Client: Which surface of the target does this binder cover? The target is an anti-sigma factor antagonist from Streptomyces, and the binder is a 90-residue minibinder.

Target: MTEDLHLAVEHTHGSLTVTTVTGEISFRTAPHLRARGLELIGQGHHQLVLDLSDVGFCDSAGLSALIGIWHAAQGAGGTLALAAVPDRLMRVLTLTGLHTVLPAYATVADALAAHQRDTA

Starting binder: SIREILEEMEKLYEENGEDPKTREKLRKLGLEAVRKLREKVESKKDSSYSKIGRKFVDRAEKLAGEIPKFSVEEVDDFLMYLDALIRDIN

Folding the sequences together gives this model.
Amino acid sequence: MTEDLHLAVEHTHGSLTVTTVTGEISFRTAPHLRARGLELIGQGHHQLVLDLSDVGFCDSAGLSALIGIWHAAQGAGGTLALAAVPDRLMRVLTLTGLHTVLPAYATVADALAAHQRDTA
Amino acid sequence: SIREILEEMEKLYEENGEDPKTREKLRKLGLEAVRKLREKVESKKDSSYSKIGRKFVDRAEKLAGEIPKFSVEEVDDFLMYLDALIRDIN
């Protein structure tokens, strides 16, 4: 049952950690997403990119978990960015203006390029 | 409660979300929910967390006021955002 959502750290690029999320982000799995994101931040991964390319669904519980992870990253002096965001989630982020504080990129490469400019 | 307001908004949306009178009810309920969320954010005294919560609530207030002009899909998307804020702000 808990295998419905998995997070795997793929690479670190300087201070930036890329983590792939696989599965559905829903009411049942959002607490796990939140817990794993907070754990990564507690382990020192303060500049985090979540690759959502294998995520087909995200609901309000999932969005709340992402906001919670973002708050924790900001509190640690870091950031959270999203890559390959599902269409519905991108629409919500755009409508609400959340994309201005929770950046969403088409690809991980775009997210990495943006962070290189910010940290250089 | 804020959750009860959201549940009523979801019911109105599902029953007759395109009707102008329903849209005005949704606007009023949305603004009331946002007012209560703002009270929760302001009662947290102090931190960068509190300032960021105010930014989210400010955006929610603007959007709630625009509900009469939203597409049906945009109303649904706003309700998802409001639900997420209720879950996140504590």

Consultant: The binder's third and fourth helices cover a mostly helical surface, running from the target's D59 to H71 and from R88 to V101. Every structure and binding outcome here is computed rather than measured.

Client: The binder's Y49 rests on the target's H71, while its D77 forms salt bridges with R88 and R91 and touches V92. True or false: Y49R+D77L changes binding very little.

Consultant: False; predicted binding improves, and this mutant becomes the current lead. R49 still meets H71, and L77 lies against the target's R91, V92 and L95, though the binder's F56 leaves V101. Nonpolar contact may repay the lost salt bridges, but neither substitution can be credited alone.

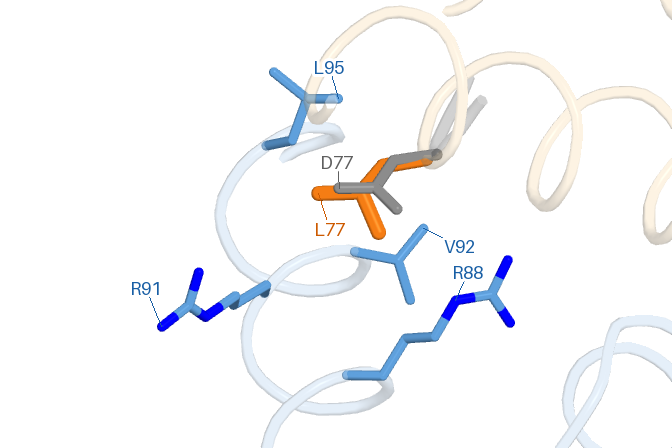
D77L beside the target's R88, R91, V92 and L95, with the old side chain gray, the new one orange and target residues blue. These views use one predicted model apiece and draw its polar contacts as dashes; the text goes by what most predictions agree on, which may be fewer bonds.

Client: Starting from that leucine against R91, V92 and L95, what do you expect of L77T?

Consultant: Binding is likely much impaired. Threonine keeps the target's V92 and L95 but loses R91, and the binder's I52 and R87 also shed contacts. A short, partly polar side chain probably covers this patch poorly.

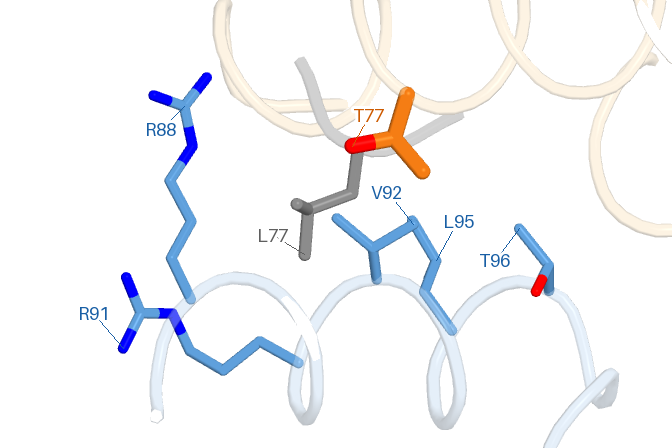
L77T with the target's R88, R91, V92, L95 and T96.

Client: The binder's R87 hydrogen-bonds to the target's S60 and touches A61 and S64. What happens with R87S?

Consultant: Binding probably stays level. Serine only grazes S64, so the arginine's contacts appear dispensable.

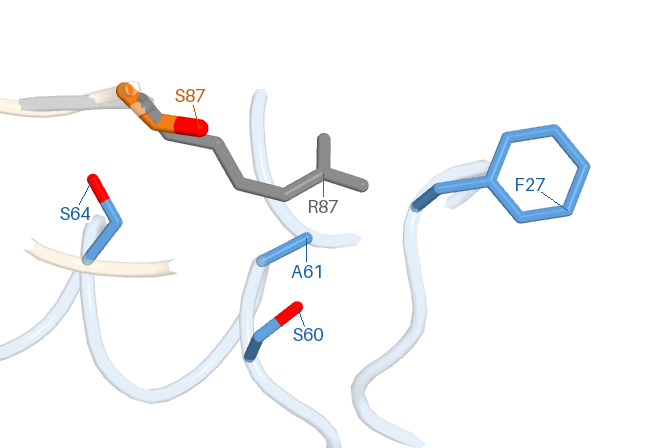
R87S near the target's F27, S60, A61 and S64.

Client: The binder's I52 meets the target's W70 and H71, and its L63 meets L95 and T96. Is it true that I52V+L63H makes little difference?

Consultant: No; predicted binding deteriorates sharply. V52 keeps only W70. H63 touches L95 and hydrogen-bonds to its backbone but loses T96, while the binder's A84 and R87 lose contacts with S60. A polar ring may suit this spot less than leucine, though the substitutions share the outcome.

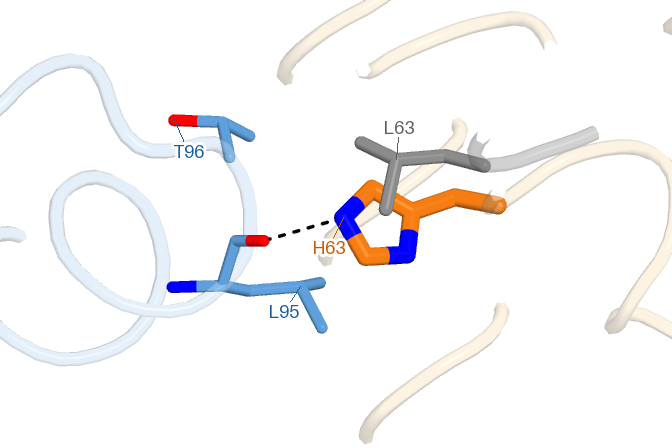
L63H beside the target's L95 and T96.

Client: In the current lead, R59 just brushes the target's T96 and G97. What is the outlook for R59Q?

Consultant: Binding is likely comparable. Glutamine rests on T96 and hydrogen-bonds to its backbone, perhaps gaining little because water can supply a similar bond.

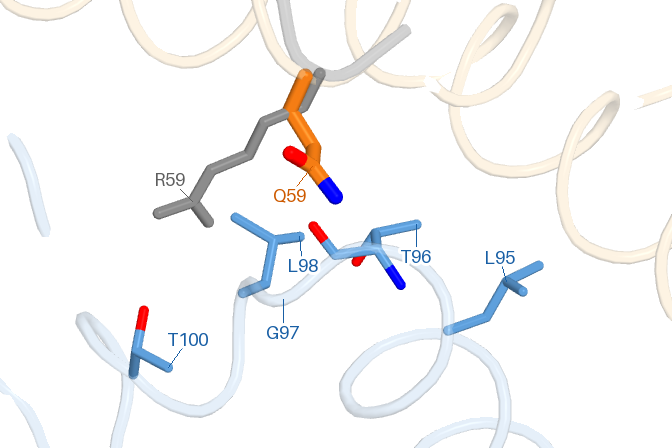
R59Q near the target's L95, T96, G97, L98 and T100.

Client: The binder's E73 lies along the target's R91 and forms a salt bridge with it. What does E73D do?

Consultant: Binding probably holds steady. The shorter aspartate gives up the close packing but keeps the salt bridge, so either acid seems adequate.

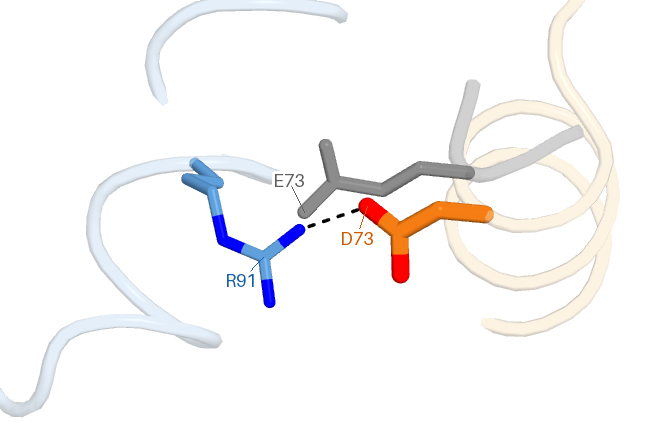
E73D beside the target's R91.

Client: The binder's R49 touches the target's H71, and L77 covers R91, V92 and L95. True or false: R49K+L77E leaves binding much as it is.

Consultant: True, as modelled. K49 scarcely reaches H71. E77 loses L95, keeps R91 and V92, and forms a salt bridge with R91 as the binder's E73 loses its own. Charge pairing may offset the lost nonpolar contact, but the paired substitutions leave that uncertain.

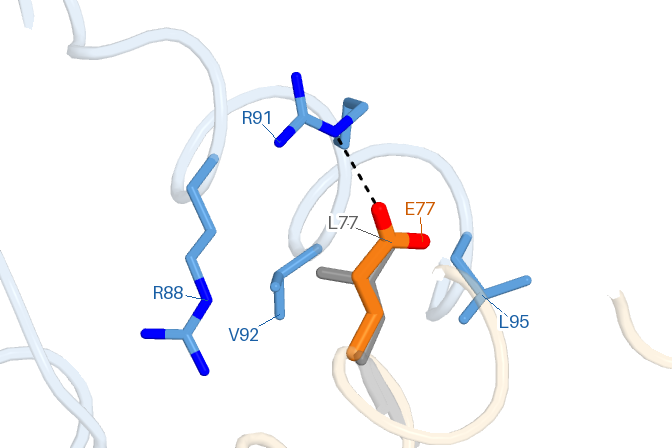
L77E with the target's R88, R91, V92 and L95.

Client: The current lead still has L77 against R91, V92 and L95. What is your forecast for L77V?

Consultant: Binding is likely impaired. Like threonine, valine keeps the target's V92 and L95 but misses R91. Being nonpolar is apparently not enough: reach may matter, and both residues branch near the backbone, which helices tend to disfavor.

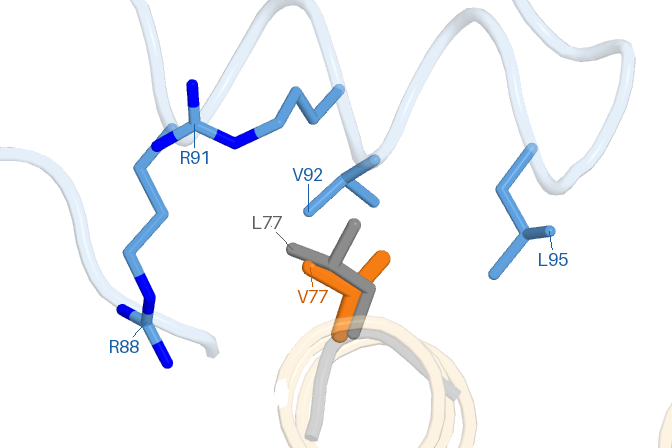
L77V with the target's R88, R91, V92 and L95.

Client: The binder's Y81 sits against the target's T96 and L98. What happens with Y81K?

Consultant: Binding probably deteriorates greatly. This mutant has no reliable modelled placement on the target, so I cannot describe new contacts. Putting a charge where an aromatic ring covers a largely nonpolar surface is a plausible cause.

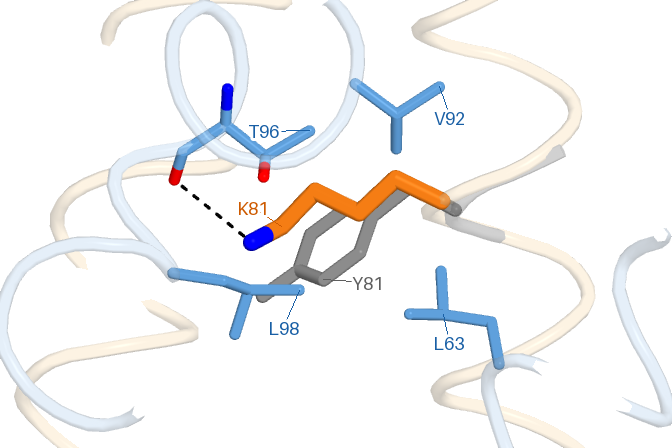
Y81K near the target's L63, V92, T96 and L98.

Client: The binder's K55 only skims the target's V101. Is it true that K55L has little effect?

Consultant: Yes, by the prediction. Leucine also just skims V101, probably too distantly for its nonpolar character to help.

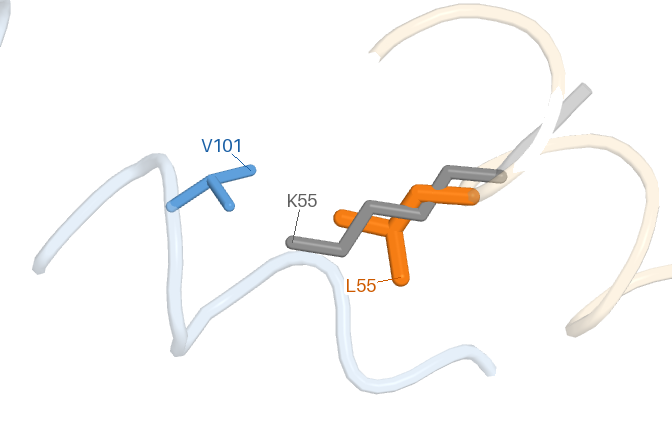
K55L near the target's V101.

Client: And what do you expect if that same lysine at the edge of V101 is changed by K55P?

Consultant: Binding is likely comparable. Proline makes no lasting target contact; the binder's I52 leaves W70 and H71, while its K51 picks up H71. This end of the interface seems adaptable, although proline generally strains a helix.

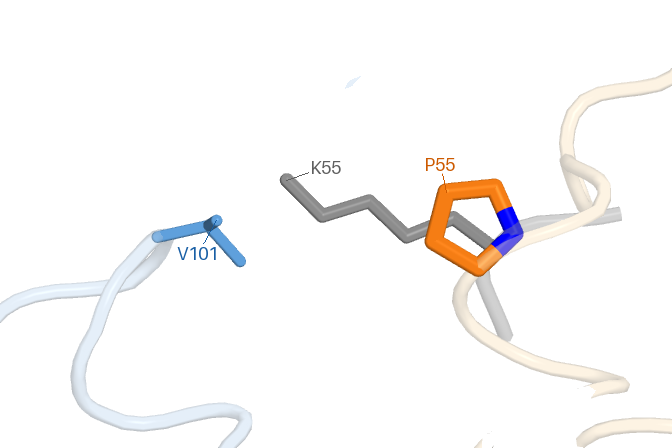
K55P near the target's V101.

Client: The binder's D88 has a backbone hydrogen bond with the target's S64. How does binding respond to D88T?

Consultant: It probably improves, and this mutant becomes the current lead. T88 also hydrogen-bonds to S64. A neutral hydroxyl may be easier to accommodate than a charge beside the target's nonpolar I67.

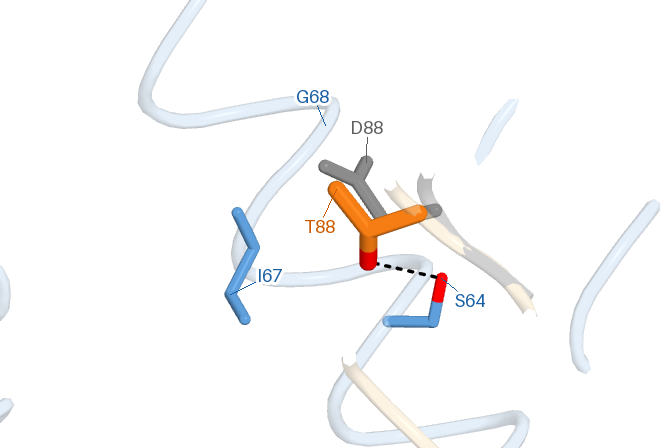
D88T beside the target's S64, I67 and G68.

Client: The binder's D58 has no persistent target contact. True or false: D58S changes binding very little.

Consultant: True, according to the prediction. Serine stays clear of the target too. The binder's F56 gains contact with the target's W70, without evident benefit.

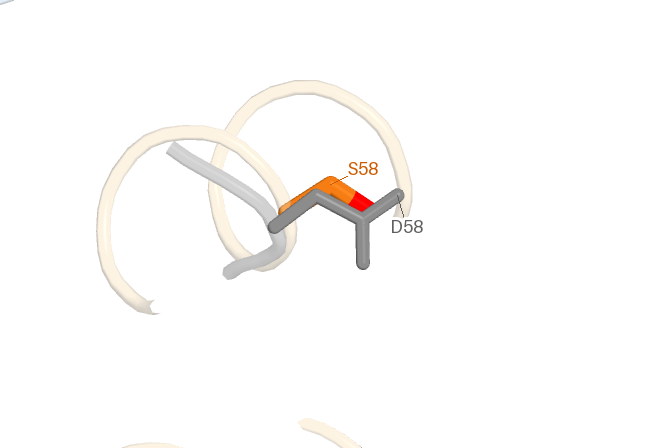
D58S, with no target residue close enough to be drawn.

Client: The binder's D83 touches the target's S60 and hydrogen-bonds to it. What is the expected outcome of D83L?

Consultant: Binding is likely impaired. Leucine still touches S60 but cannot make that side-chain hydrogen bond, which probably leaves the serine less well partnered. A new contact between the binder's L77 and the target's R88 does not make up for it.

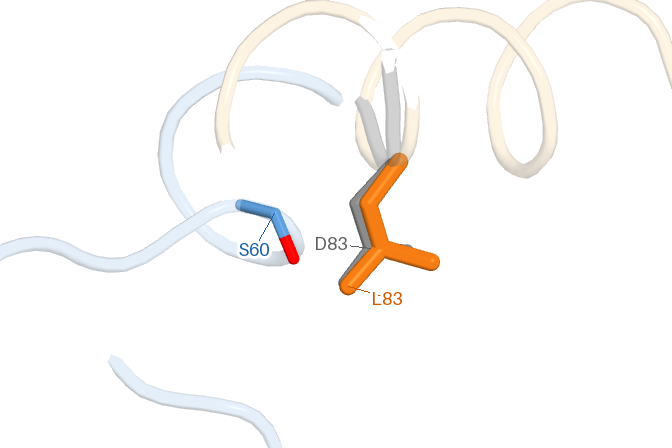
D83L beside the target's S60.

Client: The binder's G53 makes no regular contact with the target. What happens with G53N?

Consultant: Binding probably improves, making this mutant the current lead. Asparagine makes no regular contact either, so the interface does not explain the gain. Replacing a flexible glycine might steady the third helix.

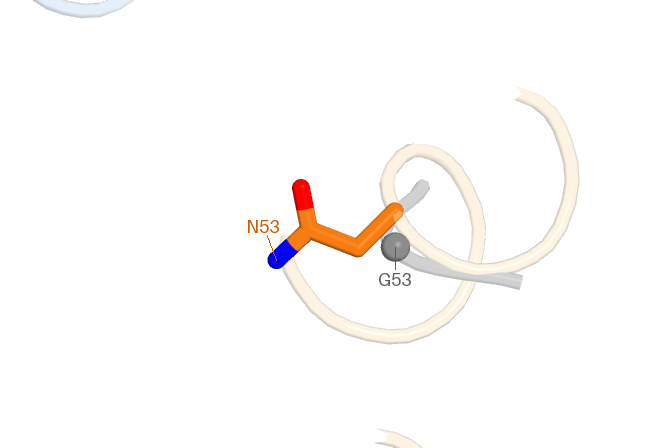
G53N, with no target residue near enough to show.

Client: The binder's I52 now rests on the target's W70. Is it true that I52E makes little difference?

Consultant: Yes; predicted binding is about the same. Glutamate also rests on W70, so this contact does not seem to require a hydrophobic residue. That points tentatively toward L63H as the trouble in I52V+L63H.

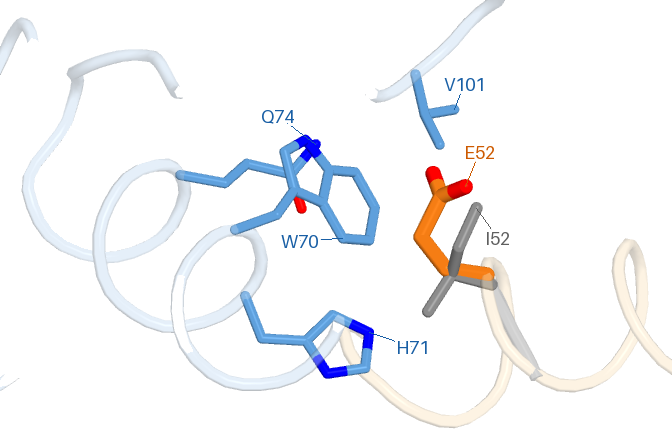
I52E near the target's W70, H71, Q74 and V101.

Client: The binder's F56 lies on the target's I67 and L98, and L77 on R91, V92 and L95. What is the outlook for F56Y+L77R?

Consultant: Binding is likely impaired. Y56 keeps both neighbors and adds a hydrogen bond to the target's H71. R77 touches R91 and V92 but loses L95 and brings its positive charge close to that of R91. Repulsion is a reasonable suspect, though the tyrosine's effect cannot be separated.

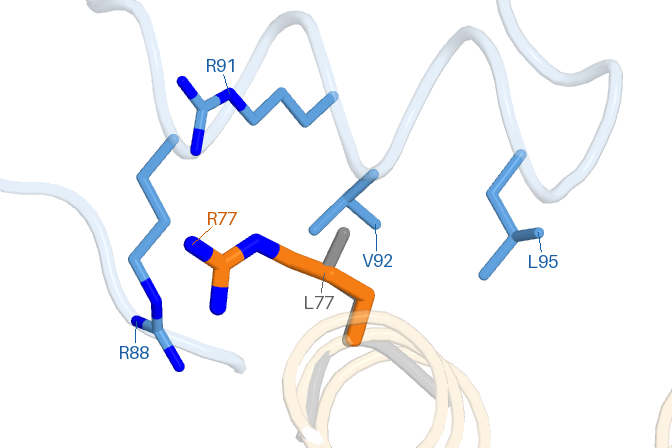
L77R with the target's R88, R91, V92 and L95.

Client: The binder's R49 now both touches and hydrogen-bonds to the target's H71. What does R49N do?

Consultant: Binding probably stays level. Asparagine makes the same kinds of contact with H71, suggesting that neither arginine's length nor its charge is needed.

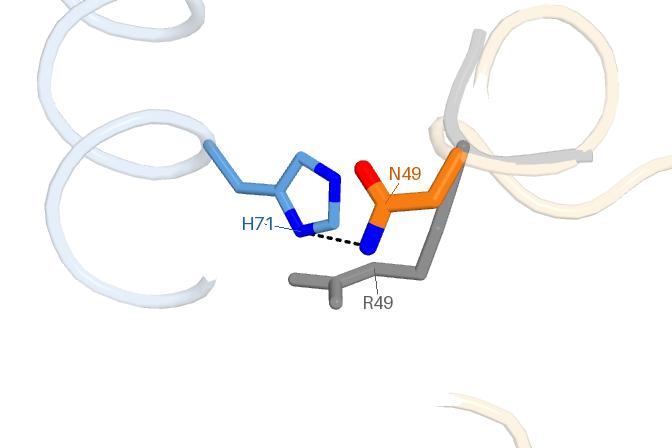
R49N beside the target's H71.

Client: The binder's R87 still hydrogen-bonds to the target's S60 and touches A61 and S64. True or false: R87M changes binding very little.

Consultant: True, as computed. Methionine lies against all of those residues without the hydrogen bond, and the binder's M80 loses the target's L63. As with serine, position 87 appears permissive.

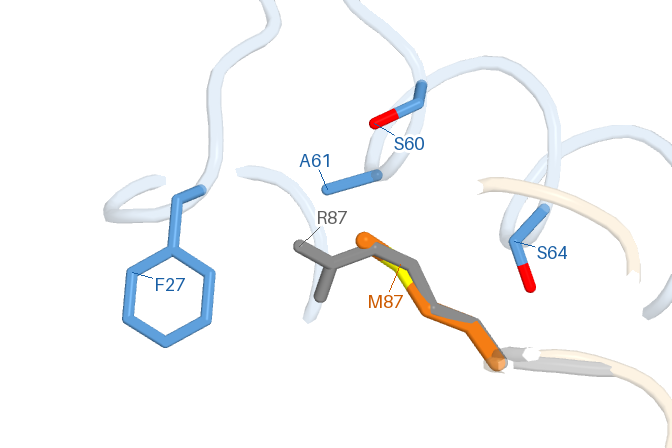
R87M near the target's F27, S60, A61 and S64.

Client: Which design comes out best overall?

Consultant: The one carrying Y49R+G53N+D77L+D88T. It is predicted to bind far better than the starting design, with a confidently modelled interface.

Its sequence: SIREILEEMEKLYEENGEDPKTREKLRKLGLEAVRKLREKVESKKDSSRSKINRKFVDRAEKLAGEIPKFSVEEVDLFLMYLDALIRTIN

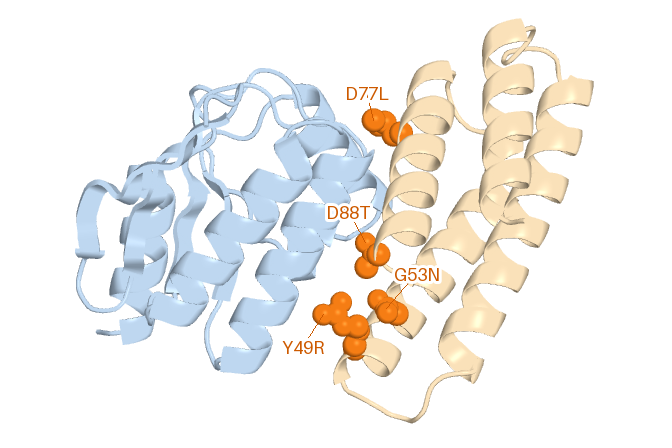
The final complex, with the target pale blue, the binder pale orange and side chains that differ from the start as orange spheres.

Client: So what does this target want from a binder?

Consultant: The predictions favor nonpolar cover over the target's V92, L95, T96 and L98. That means keeping the binder's aromatic Y81, probably its L63, and a side chain at 77 that reaches R91: leucine, or possibly glutamate. The binder's F56, M80 and A84 extend this cover toward the target's I67 and L63, though none is changed alone.

Around that center, the predictions favor hydrogen-bonding partners for the target's serines: D83 for S60 and the neutral T88 for S64. Acids at binder positions 73 and 76 complement the target's R91 and R88, although their necessity is not established. Asparagine is preferred to glycine at 53, away from the target, while 49, 52, 55, 58, 59 and 87 tolerate the single substitutions tried.

The predictions argue against lysine at 81, short branched residues at 77 and leucine at 83. Less certainly, because each comes paired with another substitution, they also argue against histidine at 63 and a positive charge at 77 facing the target's R91.